# Swapping nanobody side chains against a RES domain protein

The target is a RES domain-containing protein from Bacteroidota: MDVFRIVQQEIRTRDLSGTGAFKVGGRWNSRGVYMLYTSGNSSLALLENLVHFDRFSVPDKLFLMTLELSDKAPLLLIKDTDYPDHWLQTDQTANRRLGDGWMHANRHLGIRVRSAVNPTDYNYLLNPLFAGFAELVTIKKVTALDLDNRLKGA

The starting nanobody, numbered sequentially along the chain: QVQLVESGGGLVQAGGSLRLSCGASGTTFIFNIMGWYRQASGKQRELVASITILGFTDYADSVKGRFTISRDNAKNTVYLQMNSLKPEDTAVYYCKANRGSMEGIVDYWGQGTQVTVSS

The two are predicted to dock like this:
Amino acid sequence: MDVFRIVQQEIRTRDLSGTGAFKVGGRWNSRGVYMLYTSGNSSLALLENLVHFDRFSVPDKLFLMTLELSDKAPLLLIKDTDYPDHWLQTDQTANRRLGDGWMHANRHLGIRVRSAVNPTDYNYLLNPLFAGFAELVTIKKVTALDLDNRLKGA
Amino acid sequence: QVQLVESGGGLVQAGGSLRLSCGASGTTFIFNIMGWYRQASGKQRELVASITILGFTDYADSVKGRFTISRDNAKNTVYLQMNSLKPEDTAVYYCKANRGSMEGIVDYWGQGTQVTVSS
């Protein structure tokens, strides 16, 4: 199956280490925990990036990574009953504790969770430390995206 | 500098209504999630309601059916309509927002506005 990730620099299009999330944390990980954030479709990957940008400082180019997950990749699909209470709130403490636990347990290549930007769609949280990661995850292609001017200020 | 400014607090009788507003200044970005927290005297701050950039909402059980969160993305403003107010709703209400959705989330807090519900 294909999953999607957007990076702002061409040199980062070869980086599957999860070092970005390790350095700054995220919705599902604390600082110091490796996680590679991907989306179930390219439009969701774009939407997830747009909520970071100041409208007057949107990057001129983005790079869309299409990653292929092997059919043998073990994935955990989080049930709606297993989300933290109020997981869409602004406090990420419960989400990070759960995501850190998934990565430390190291039982799956990736975890499927609903998007906080669009909860009708899914993101895939990949574990770069999972045994056989390099054999289970392939960079299928990289596409440079020119953003429509309506997504940039003025 | 990003600033969140709450308004609309005050004194109201039980069963009454108030509408809180929280406007953002000092920024041109639109927050992913905006929300309201409250802190009653001597208690921990708790979630009241949150809303995502696409309008998906979440509510504390204690306010479900009485409170409605909404937002205006063009104005970068979040609202809390509080109906059927109870003395137990008396608290300082804080606006909170975050920028980002996955990696590198940045949080912002307002100063708070007092809501007092008399019996």

All structures and changes in binding here come from computation, not measurement.

## 1. Binder positions 101 and 103

Q: Which way does predicted binding move with p.Ser101Tyr and p.Glu103Gln?

A: Sharply downward, with no reliable pose. In the starting CDR3, Ser101 hydrogen-bonds to target Arg27 and Glu48, while Glu103 forms a salt bridge with target Arg5. Tyrosine may be too bulky, and glutamine lacks the charge. The start remains the parent sequence.

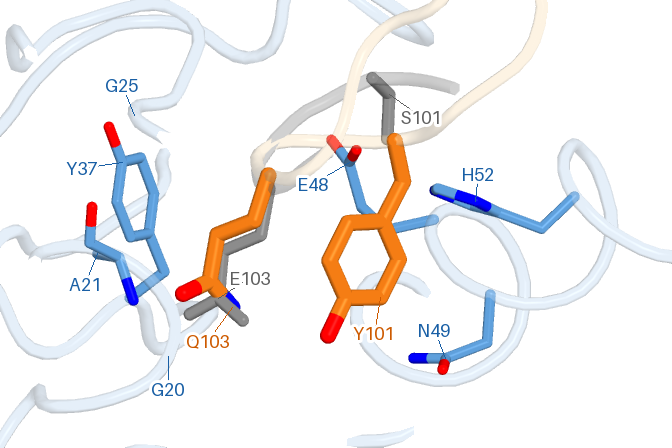
The p.Ser101Tyr and p.Glu103Gln swaps near target Tyr37, Glu48 and His52, with old side chains gray, new ones orange and target residues blue. The close-ups each come from a single predicted structure, whose polar contacts are dashed; the text goes by what most predictions agree on, which may be fewer bonds.

## 2. Binder positions 32 and 100

Q: Is the variant with p.Asn32Val and p.Gly100His expected to bind worse?

A: Yes, much worse. Position 32 still rests against target Val51, but His100 trades glycine's backbone hydrogen bond with Val51 for contacts with target Arg27 and His52. Neighboring binder Ser101 loses two hydrogen bonds, suggesting that histidine distorts the loop.

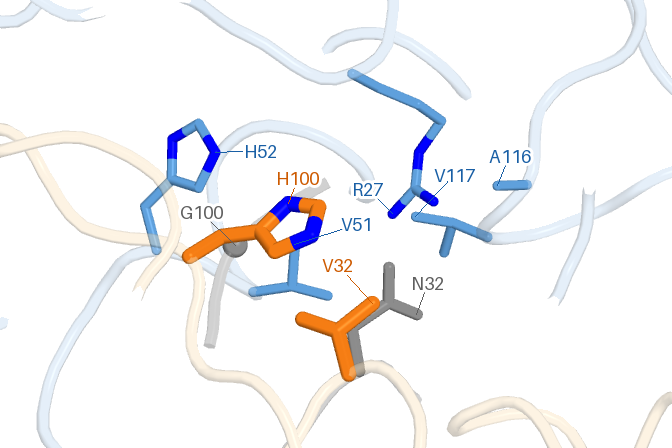
The p.Asn32Val and p.Gly100His swaps beside target Arg27, Val51 and His52.

## 3. Binder positions 56 and 59

Q: After p.Phe56Ile and p.Tyr59Gln, does the modelled binder attach better?

A: No, far less well. In CDR2, Phe56 covers target Pro119 and Thr120, whereas isoleucine reaches only Pro119. Aromatic rings stack well on proline, which may matter here. Position 59 only grazes target His86 either way.

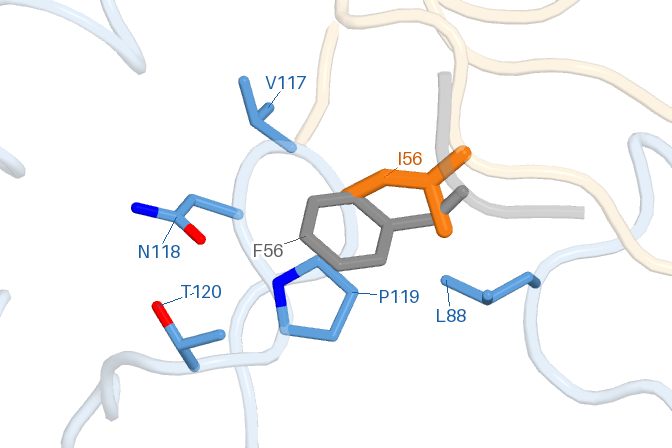
The p.Phe56Ile swap beside target Pro119 and Thr120.

## 4. Binder positions 96 and 99

Q: Where do p.Lys96Gln and p.Arg99Lys send predicted binding?

A: Upward. Gln96 adds a hydrogen bond to its packing against target Thr90. Lys99 keeps arginine's bond to the backbone of target His52 and gains a salt bridge with target Asp54, perhaps because the shorter side chain places its charge better. Either swap could be responsible, and both enter the parent sequence.

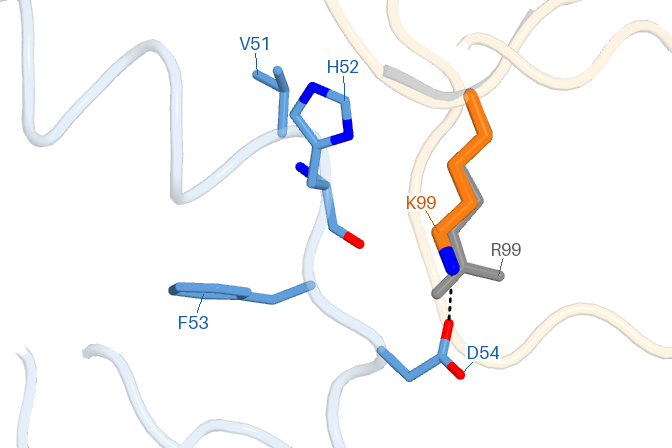
The p.Arg99Lys swap beside target His52 and Asp54.

## 5. Binder positions 33 and 97

Q: Are p.Ile33His and p.Ala97Gln predicted to weaken binding?

A: Yes, greatly. Ile33 lies against target Gln89 and Thr90. Histidine shifts from Gln89 to target Leu88, bonding to its backbone, while Gln97 finds no lasting partner. Binder Thr28 also loses hydrogen bonds to target Asp54 and Arg55, so CDR1 may have moved.

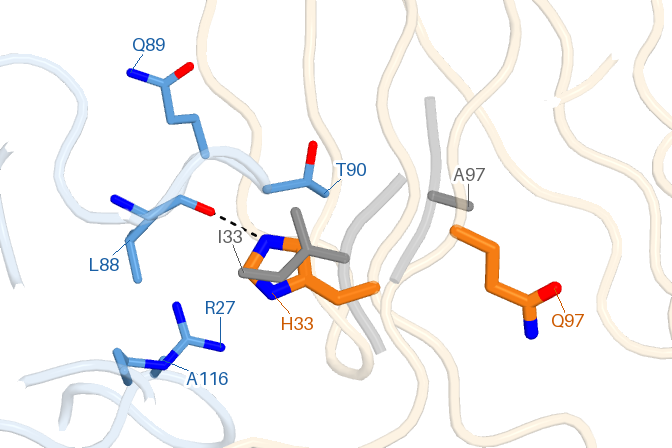
The p.Ile33His and p.Ala97Gln swaps near target Leu88, Gln89 and Thr90.

## 6. Binder positions 98 and 105

Q: Do p.Asn98Asp and p.Ile105Phe improve predicted attachment?

A: No, it falls steeply, and no trustworthy pose emerges. Asn98 hydrogen-bonds to the backbone of target Thr90, and Ile105 leans on target Arg27. Aspartate cannot donate a hydrogen bond as asparagine does, and phenylalanine needs more room, so either could be at fault.

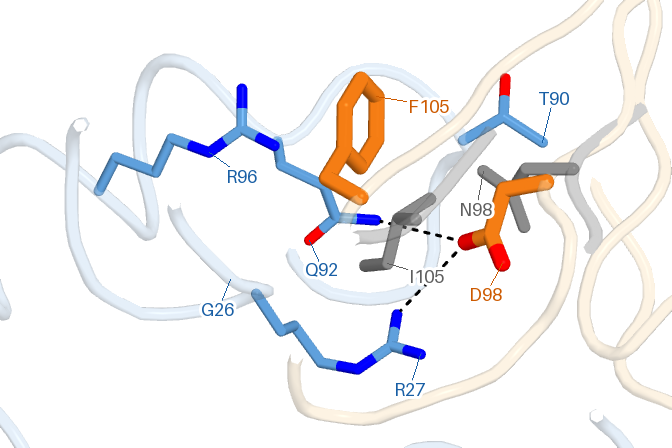
The p.Asn98Asp and p.Ile105Phe swaps near target Arg27 and Thr90.

## 7. Binder positions 96 and 102

Q: In which direction do p.Gln96Lys and p.Met102Leu shift computed binding?

A: Upward. Restoring Lys96 gives up a hydrogen bond to target Thr90 but keeps the packing. Leu102 preserves methionine's contacts with target Arg27, Tyr37 and Glu48, and adds a backbone hydrogen bond to target His52. Less flexible than methionine, leucine may steady the loop, though its effect is not isolated. This variant becomes the parent sequence.

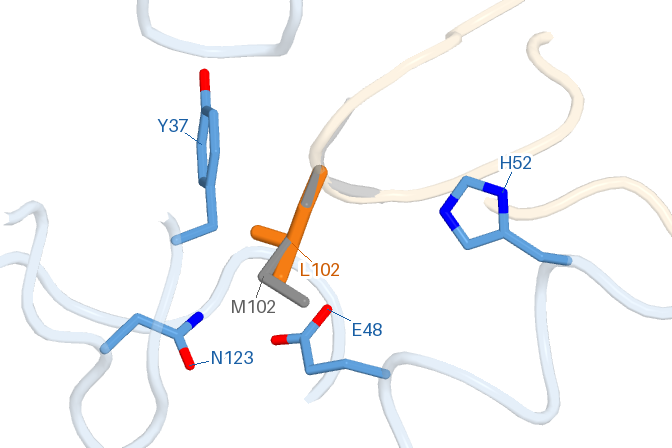
The p.Met102Leu swap among target Tyr37, Glu48 and His52.

## 8. Binder positions 28 and 101

Q: Should we expect weaker binding from p.Thr28Glu and p.Ser101Met?

A: Yes, far weaker. Glu28 packs against target Arg55 and Phe56 but loses the backbone bond to Arg55. Met101 settles against target Asn49 and His52, giving up serine's bonds to target Arg27 and Glu48. Extra nonpolar contact seems a poor substitute for the hydroxyl. Binder Lys99 also loses its salt bridge.

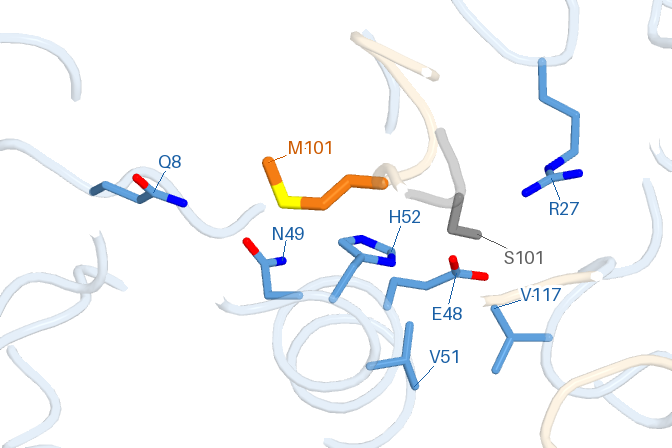
The p.Ser101Met swap near target Arg27, Glu48, Asn49 and His52.

## 9. Binder positions 101 and 105

Q: With p.Ser101Asn and p.Ile105Gln, does the binder hold on better in the prediction?

A: No, much less well. Asn101 only brushes serine's three partners, target Arg27, Glu48 and His52, so polarity alone appears insufficient. Gln105 moves from target Arg27 to Gly26, and binder Lys99 again loses its salt bridge.

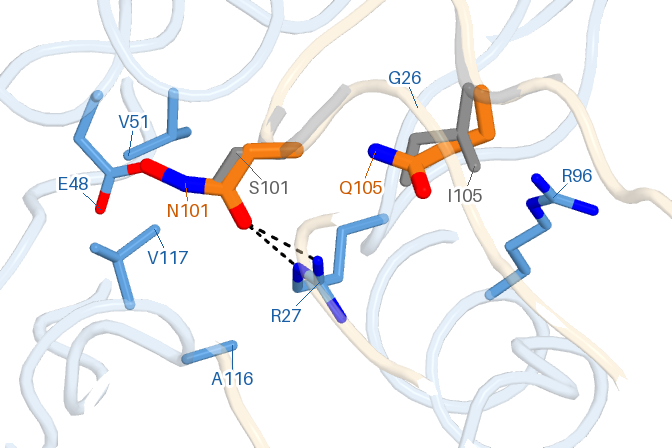
The p.Ser101Asn and p.Ile105Gln swaps near target Gly26, Arg27 and Glu48.

## 10. Binder positions 33 and 59

Q: Which way does modelled binding go with p.Ile33Tyr and p.Tyr59Val?

A: Steeply down. Tyr33 loses isoleucine's packing against target Gln89 and Thr90, and binder Tyr37 and Asn98 each drop a hydrogen bond to that stretch. Like histidine earlier, the ring may fit poorly. Position 59 still hardly meets the target, though it could affect the nanobody's own fold.

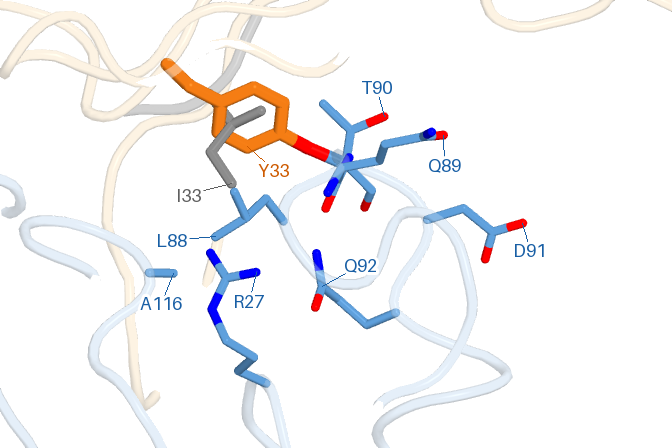
The p.Ile33Tyr swap beside target Leu88, Gln89 and Thr90.

## 11. Binder positions 28 and 103

Q: Is the variant with p.Thr28Ser and p.Glu103Tyr predicted to bind worse?

A: Yes, worse. Ser28 keeps threonine's contacts and adds a hydrogen bond to target Asp54. Tyr103 still packs against target Ala21 and Tyr37, but replaces the salt bridge with hydrogen bonds to target Arg5 and Arg12. Those arginines plausibly prefer a negative partner.

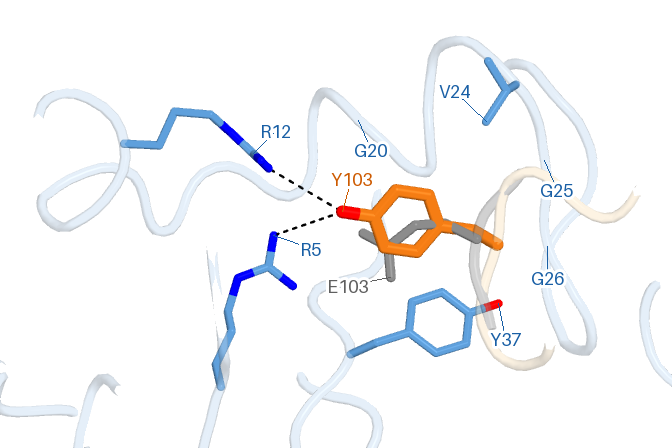
The p.Glu103Tyr swap near target Arg5, Arg12 and Tyr37.

## 12. Binder positions 30 and 105

Q: Is attachment expected to improve after p.Ile30Ala and p.Ile105Val?

A: No, it declines. Position 30 stays at the fringe near target Val51, and Val105 still meets target Arg27, so the direct contacts explain little. Binder Phe29 and Lys99 both lose contact with target Asp54, hinting at an indirect effect.

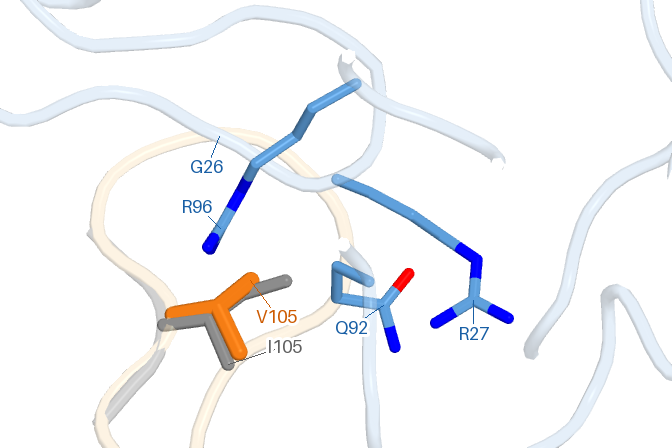
The p.Ile105Val swap beside target Gly26 and Arg27.

## 13. Binder positions 32 and 102

Q: Where does predicted binding head with p.Asn32Gly and p.Leu102Ile?

A: Downward. Position 32 makes only faint contacts either way. Ile102 keeps leucine's packing but loses the backbone bond to target His52. Binder Glu103 picks up that bond while slipping off target Ala21. Isoleucine branches closer to the backbone and may nudge CDR3, or glycine may loosen CDR1.

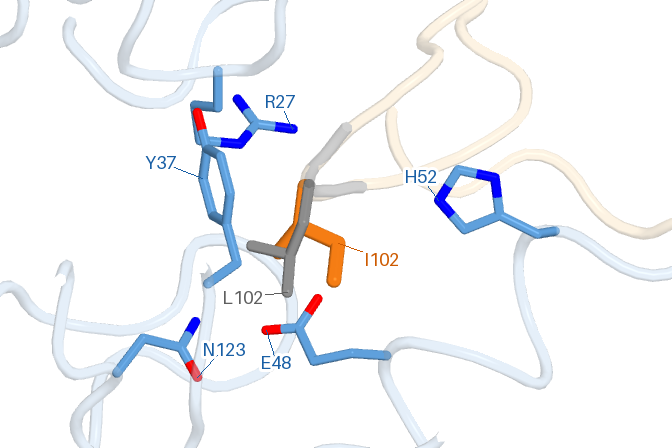
The p.Leu102Ile swap among target Tyr37, Glu48 and His52.

## 14. Binder positions 28 and 56

Q: Do p.Thr28Pro and p.Phe56Tyr make computed binding worse?

A: No, it stays about equal, and the parent sequence stands. Pro28 retains the backbone bond to target Arg55 and packs against target Asp54 instead of Phe56. Binder Tyr56 keeps target Pro119 but loses Thr120, just as isoleucine did. This suggests that the ring matters more than the Thr120 contact.

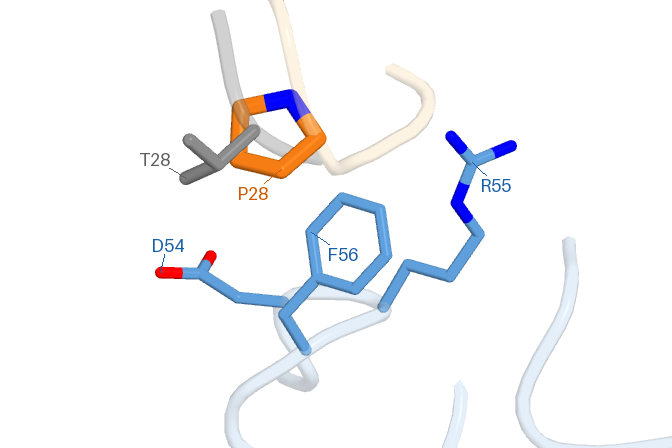
The p.Thr28Pro swap beside target Asp54, Arg55 and Phe56.

## 15. Binder positions 56 and 103

Q: Does the binder attach better in the model after p.Phe56Ser and p.Glu103Tyr?

A: No, far less well, with no dependable pose. The swaps remove both the ring against target Pro119 and the charge facing target Arg5. Tyr103 held a pose in variant 11, so Ser56, or the combination, probably explains the deeper fall.

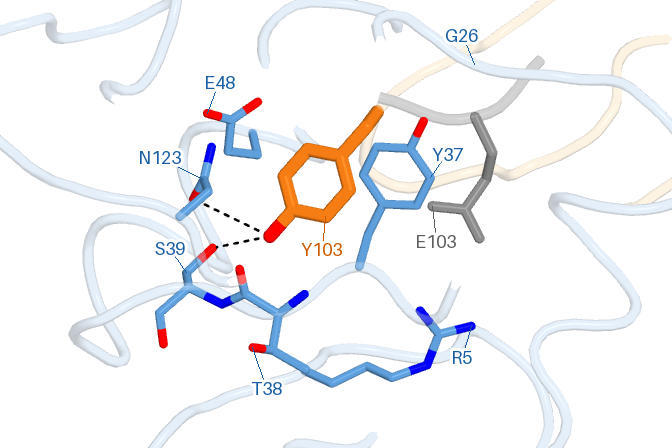
The p.Glu103Tyr swap near target Arg5, Tyr37 and Glu48.

## What this target wants

The best design is variant 7, which differs from the start by p.Arg99Lys and p.Met102Leu. It has a confidently modelled interface and is predicted to bind far better than the start.

Its sequence: QVQLVESGGGLVQAGGSLRLSCGASGTTFIFNIMGWYRQASGKQRELVASITILGFTDYADSVKGRFTISRDNAKNTVYLQMNSLKPEDTAVYYCKANKGSLEGIVDYWGQGTQVTVSS

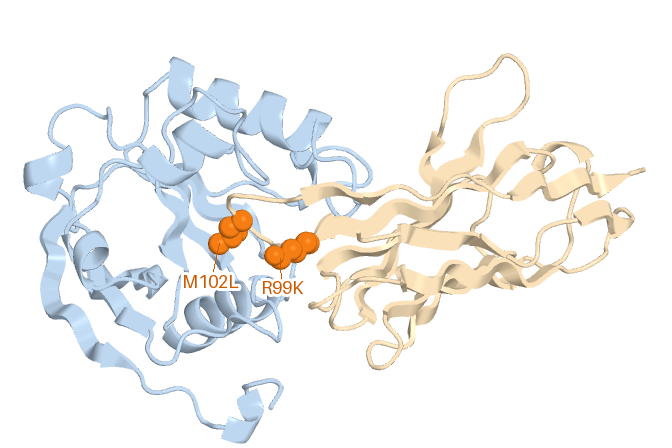
The final complex, with the target pale blue, the binder pale orange and the changed side chains as orange spheres.

Because swaps came in pairs, single-position preferences are inferences. The predictions favor a CDR3 with Lys99 facing target Asp54, flexible Gly100, small Ser101 bonding to target Glu48, Leu102 against target Tyr37, and acidic Glu103 facing target Arg5. Backbone bonds from binder Leu102 and Gly104 to target Arg27 and Gly25 secure the loop, with binder Ile105 resting on Arg27.

Along target residues 86 to 90, they favor keeping the binder's aliphatic Ile33 and Leu47, and its hydrogen-bonding Tyr37, Asp58 and Asn98. Binder position 56 appears to need an aromatic ring against target Pro119, while position 28 can accept proline with its backbone bond to target Arg55 intact.

The predictions argue against larger side chains at binder positions 100 and 101, rings at 33, and losing the ring at 56 or the charge at 103.